Scientist: The target is anhydro-N-acetylmuramic acid kinase from Devosia: MTPLPEADRLVFRRFQTSDQADVRAMFADDYAAQFYPTYQDQAAALRWIDWNLDNYREYGFGLWAICDKSGAFVGDCGLTWQNTDRGRQLELGYHVTQNHRGHGYAIEAGRAVLAWGWDNTDAPDIVSIVAPENMASIRSATRLHQGCRSYTKADGSRRLLFYTTRPGLLED

The starting binder is a nanobody, numbered sequentially along its chain: QVQLQESGGGLVQPGGSLRLSCAASGDLSSLVALGWYRQSPGKQRELVATIFSVGITNHVYSVKGRFTISRENAKNAWYLQMNSLKPEDTGVYYCHALFTGDTESWGQGTQVTVSS

Colleague: Every structure and every effect on binding here is computed rather than measured.

Scientist: How does Val32Lys, in the binder's CDR1, alter recognition of the target?

Colleague: Predicted recognition worsens sharply. Val32 rests against target Thr142 and Phe162, whereas lysine hydrogen-bonds to the backbone of Thr142, Arg143 and His145. The pose shifts, rearranging the binder's CDR2 contacts. The new bonds probably cannot repay the cost of putting a long, charged side chain where a compact, nonpolar one sits.

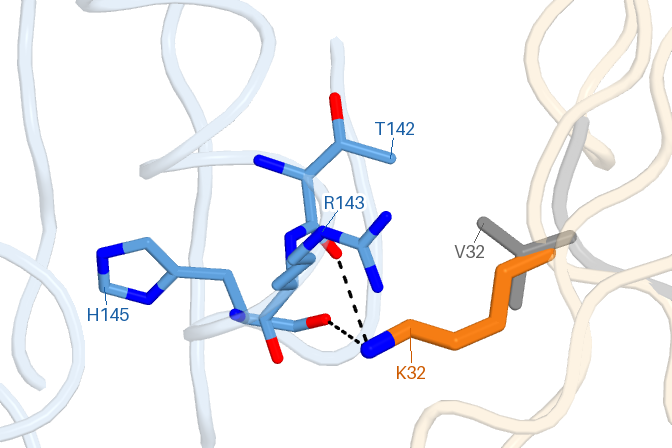
Val32Lys near target Thr142, Arg143 and His145, with the old binder laid onto the new pose, the old side chain gray, the new one orange and target residues blue. Throughout, dashed lines are the polar contacts of just the one model drawn; the text goes by what most predictions agree on, which may be fewer bonds.

Scientist: After Ile56Leu in CDR2, how well does the nanobody bind?

Colleague: About as well as before, by prediction. Leucine keeps target Arg158 and trades Pro132 for Ser150 and Leu160, while binder Val54 picks up target Cys148. The two similar side chains seem to offer equivalent packing. The starting design remains the current lead.

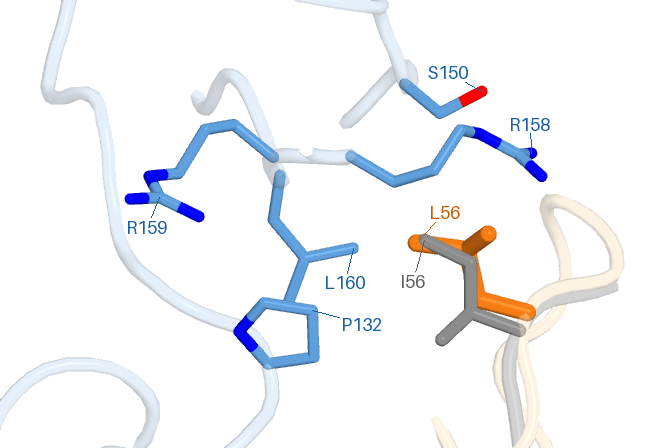
Ile56Leu with target Pro132, Ser150, Arg158 and Leu160.

Scientist: Is binding impaired by Val32Thr?

Colleague: Yes, modelled binding is badly impaired. Threonine still touches target Thr142 and Phe162, though binder Thr100 loses its packing against target Gln146. Threonine has nearly valine's shape, with a hydroxyl replacing a methyl, so polarity beside the Phe162 ring is a plausible cause.

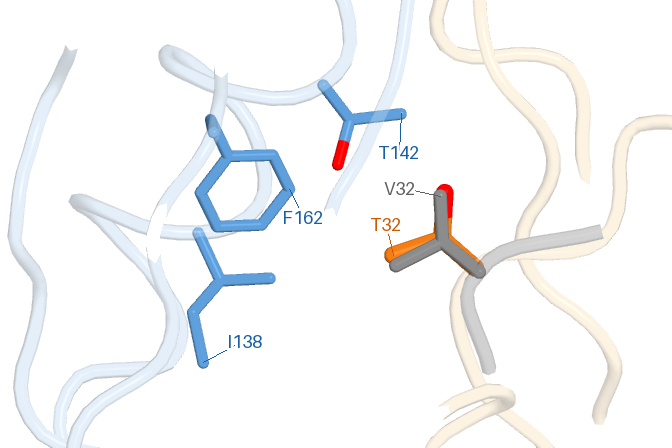
Val32Thr with target Ile138, Thr142 and Phe162.

Scientist: Is binding preserved in the Val32Ile variant?

Colleague: It is predicted to be preserved and improved. Isoleucine meets the same target residues, Thr142 and Phe162, and its extra carbon may fill the space better while staying nonpolar. Binder Thr100 loses its packing against target Gln146 here too, so that loss alone is unlikely to explain the threonine result. This variant becomes the current lead.

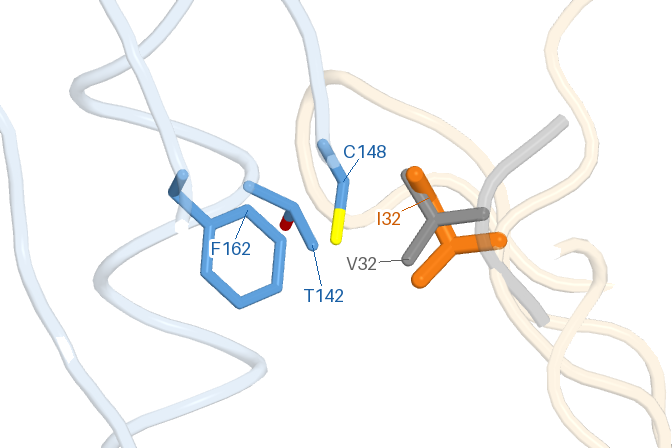
Val32Ile with target Thr142, Cys148 and Phe162.

Scientist: Would you call Thr100Leu, in CDR3, affinity-enhancing, affinity-reducing or affinity-neutral?

Colleague: Affinity-enhancing, as computed. In the current lead, Thr100 only grazes target Thr142 and Gln146. Leucine settles against both and against Gly147, suggesting that a longer nonpolar side chain closes a gap. The current lead now carries Val32Ile and Thr100Leu.

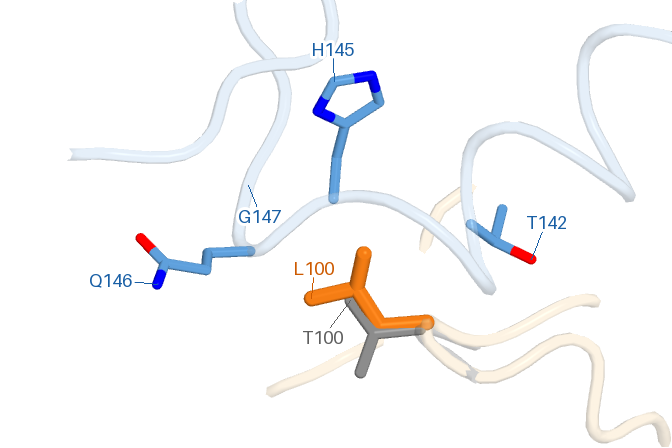
Thr100Leu with target Thr142, His145, Gln146 and Gly147.

Scientist: What does Phe52Val, in CDR2, do to binding?

Colleague: It greatly weakens predicted binding. The phenylalanine ring spans a hydrophobic patch formed by target Pro132, Ile138 and Leu160, and valine reaches only the last two. Binder Val54 also loses target Cys148 and Arg149. Hydrogen bonds appear elsewhere, including one from binder Tyr37 to target Arg139, but apparently cannot replace the ring's coverage.

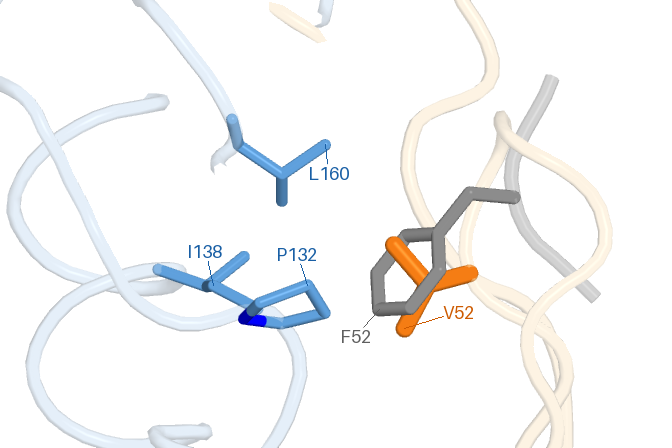
Phe52Val with target Pro132, Ile138 and Leu160.

Scientist: How does recognition change with Phe52Glu?

Colleague: It is expected to be far worse. This variant yields no reliable bound structure, so its contacts cannot be described. A reasonable inference is that a carboxylate, which is costly to pull out of water, suits the target's Pro132, Ile138 and Leu160 poorly.

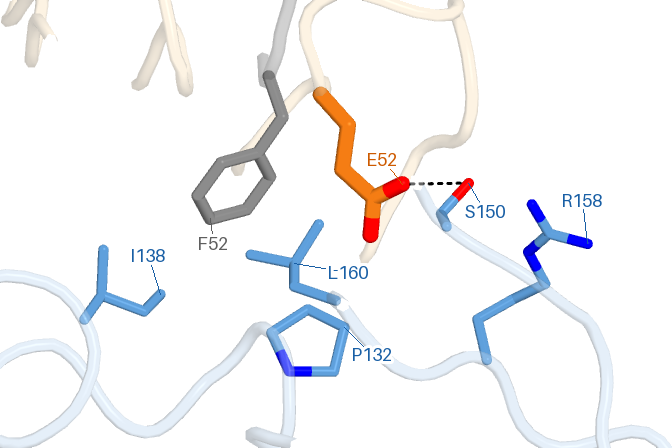
Phe52Glu with target Pro132, Ile138, Ser150, Arg158 and Leu160.

Scientist: How well does the nanobody bind after Asp102Tyr in CDR3?

Colleague: Much less well, the prediction says. Asp102 lies against Arg139 and Arg143 on a target helix, forming a salt bridge with Arg139 and a backbone hydrogen bond to target Thr142. Tyrosine still touches both arginines but makes neither bond, and binder Leu98 loses contact with Arg139. The missing negative charge is a likely cause, though bulk could contribute.

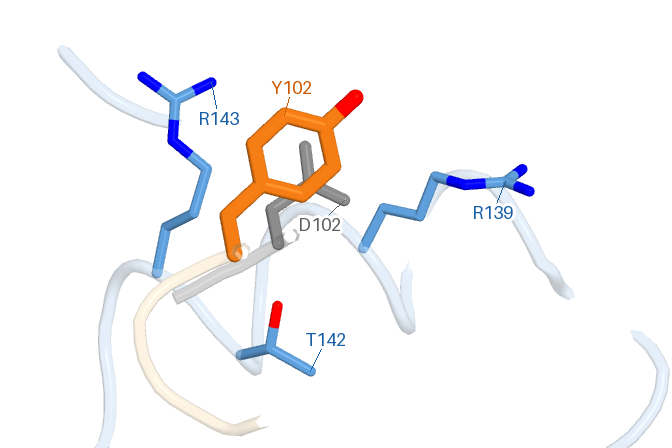
Asp102Tyr with target Arg139, Thr142 and Arg143.

Scientist: Does Asp102Leu impair binding?

Colleague: Yes, predicted binding falls steeply. Leucine also stays against target Arg139 and Arg143, with the same losses as tyrosine: the salt bridge, the hydrogen bond and binder Leu98's contact. Since leucine is much nearer aspartate in size, charge looks a better explanation than bulk.

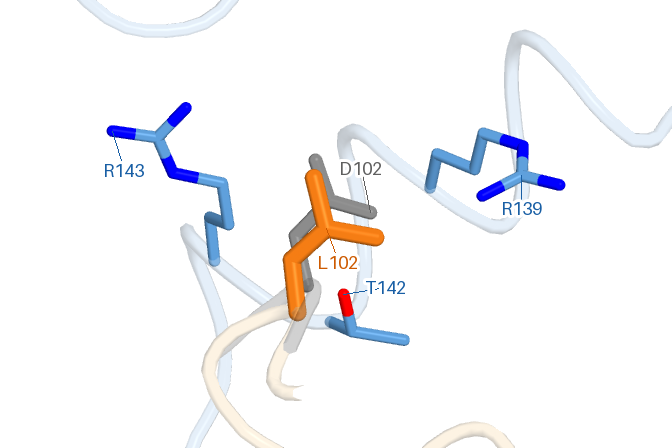
Asp102Leu with target Arg139, Thr142 and Arg143.

Scientist: Does the Asp102Glu variant preserve binding?

Colleague: Yes, computed binding is essentially preserved. Glutamate keeps the hydrogen bond to target Thr142 and forms salt bridges with both Arg139 and Arg143, while binder Leu98 moves from target Arg139 to Thr142. That supports the need for an acid here. The added bridge brings no clear gain, perhaps because a longer side chain costs more to hold still. The current lead keeps Asp102.

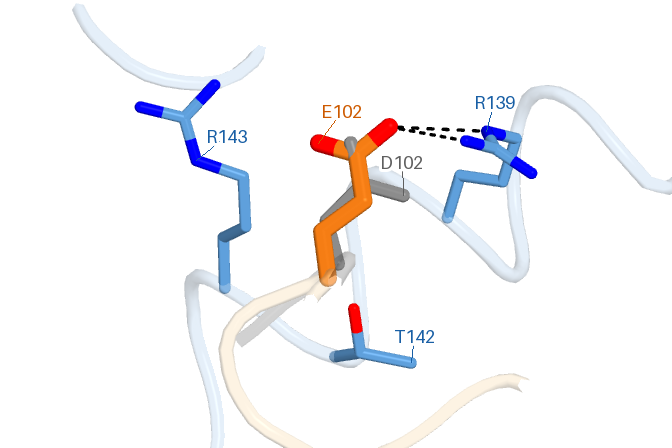
Asp102Glu with target Arg139, Thr142 and Arg143.

Scientist: How would you categorise the neighbouring swap, Gly101Gln?

Colleague: As affinity-neutral in the modelling. Either residue makes a backbone-to-backbone hydrogen bond with target Thr142, which may be why adding a side chain matters little. Binder Leu100 slips off target Gly147 at no evident cost. Gly101 stays.

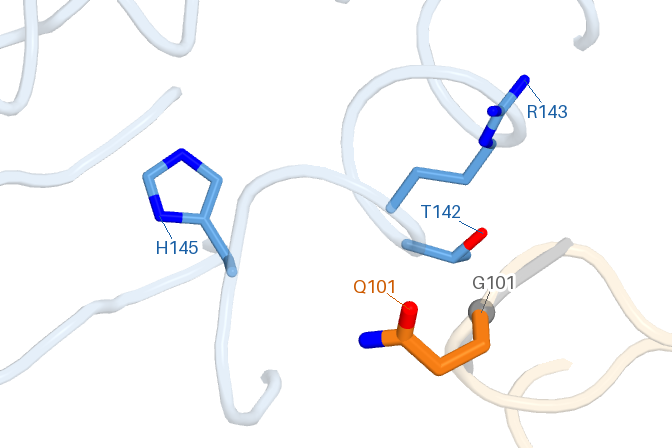
Gly101Gln with target Thr142, Arg143 and His145.

Scientist: What happens to binding with Leu98Ala, also in CDR3?

Colleague: It is predicted to weaken severely. In the current lead, Leu98 leans against target Arg139, the partner in binder Asp102's salt bridge. With alanine, the binder cannot be placed with confidence, so any explanation is tentative. A lone methyl group may be too short to support that arginine.

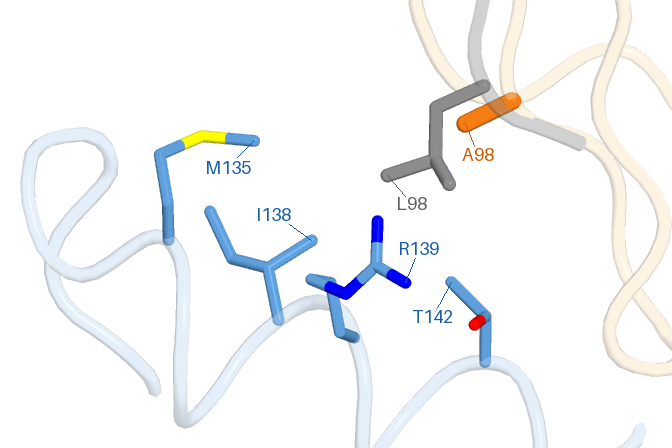
Leu98Ala with target Met135, Ile138, Arg139 and Thr142.

Scientist: How does Asn58Val, in CDR2, affect recognition?

Colleague: Modelled recognition is about the same. Asparagine touches Glu133 in a target loop, and valine touches the adjacent Pro132 instead. It looks like an even exchange, and the swap is not carried forward.

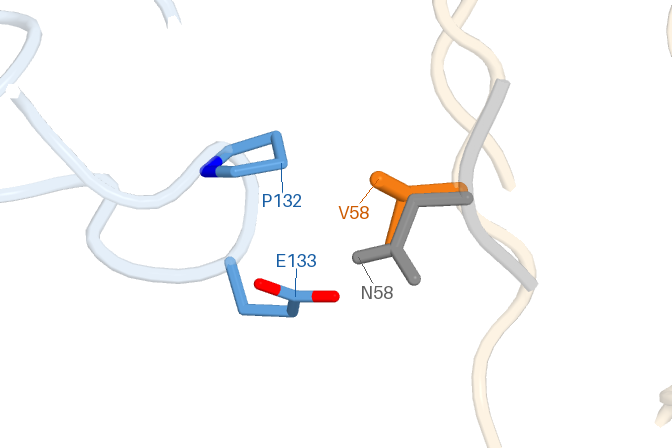
Asn58Val with target Pro132 and Glu133.

Scientist: With Phe52His, how well does the nanobody bind?

Colleague: Less well, though the predicted drop is smaller than with valine or glutamate. Histidine keeps target Pro132 and Leu160 and adds a hydrogen bond to the Pro132 backbone, but gives up Ile138. Binder Val54 also loses target Cys148. A smaller, more polar ring seems to do only part of phenylalanine's job.

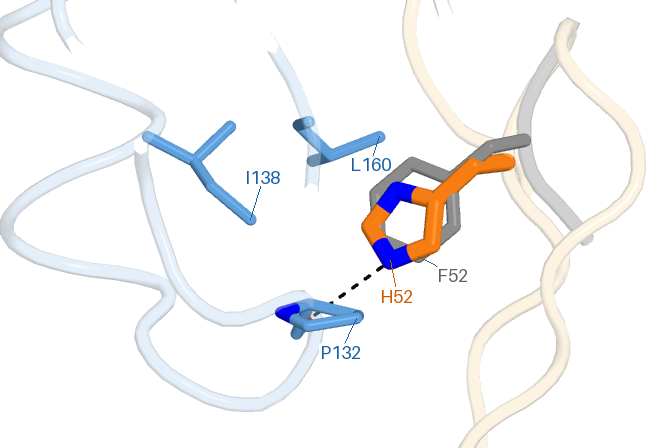
Phe52His with target Pro132, Ile138 and Leu160.

Scientist: Is binding impaired by Val54Tyr in CDR2?

Colleague: Yes, heavily, according to the prediction. Val54 sits along a target strand at Cys148, Arg149 and Ser150. Tyrosine retains the last two and gains a backbone hydrogen bond to target Arg158, but loses Cys148. Its large ring may be unable to nestle against the strand as valine does.

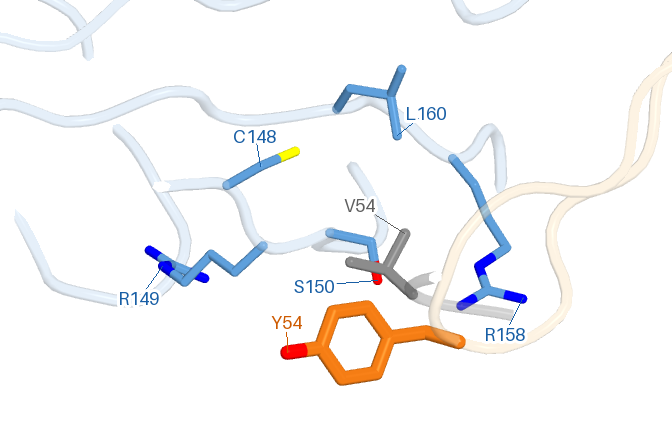
Val54Tyr with target Cys148, Arg149, Ser150 and Arg158.

Scientist: Is binding preserved with Val54Asn?

Colleague: No, expected binding is greatly reduced. Asparagine keeps only target Ser150, losing Cys148 and Arg149. It is close to valine in size, so being small is apparently not enough, and valine's branched, nonpolar shape probably matters.

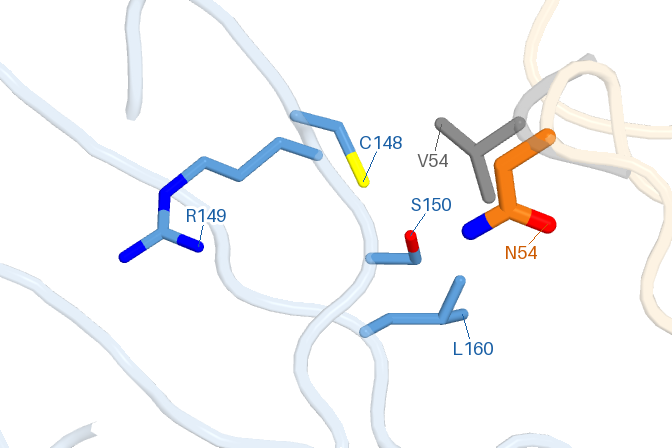
Val54Asn with target Cys148, Arg149, Ser150 and Leu160.

Scientist: Which design comes out best overall?

Colleague: The one carrying Val32Ile and Thr100Leu. It has a confidently modelled interface and is predicted to bind far better than the start.

Its sequence is: QVQLQESGGGLVQPGGSLRLSCAASGDLSSLIALGWYRQSPGKQRELVATIFSVGITNHVYSVKGRFTISRENAKNAWYLQMNSLKPEDTGVYYCHALFLGDTESWGQGTQVTVSS

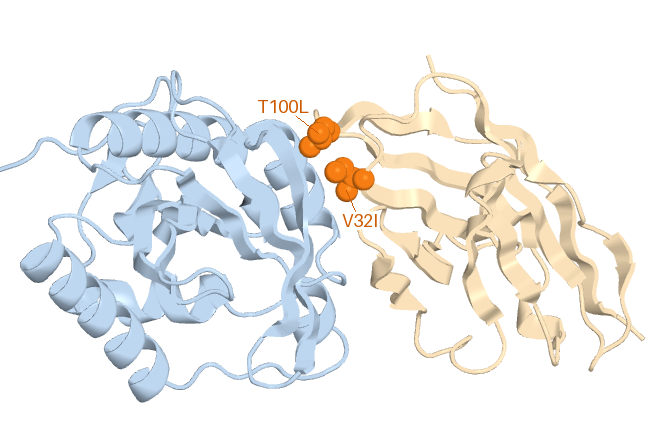
The whole final complex, with the target pale blue, the binder pale orange and the side chains from Val32Ile and Thr100Leu as orange spheres.

Scientist: So what does this target want from a binder?

Colleague: The predictions favor well-fitted nonpolar side chains together with an acid facing the helix arginines. On the binder, that means isoleucine at 32 against target Thr142 and Phe162, and leucine at 100 reaching target Thr142, Gln146 and Gly147. Position 52 does best with phenylalanine covering target Pro132, Ile138 and Leu160, and position 54 with compact valine on the neighbouring strand.

Around target Arg139 and Arg143, the predictions favor leucine at binder position 98 and aspartate or glutamate at 102. Binder Glu104 also forms a salt bridge with Arg139, though no variant tests its importance. Binder positions 56, 58 and 101 each tolerate the one swap tried.

The changes to avoid are polar or charged residues at 32 and 52, smaller side chains at 52 and 98, bulky or polar ones at 54, and loss of the charge at 102. A new hydrogen bond should not be assumed to make up for lost packing, since variants at 32, 52 and 54 gain such bonds and are still predicted to bind worse.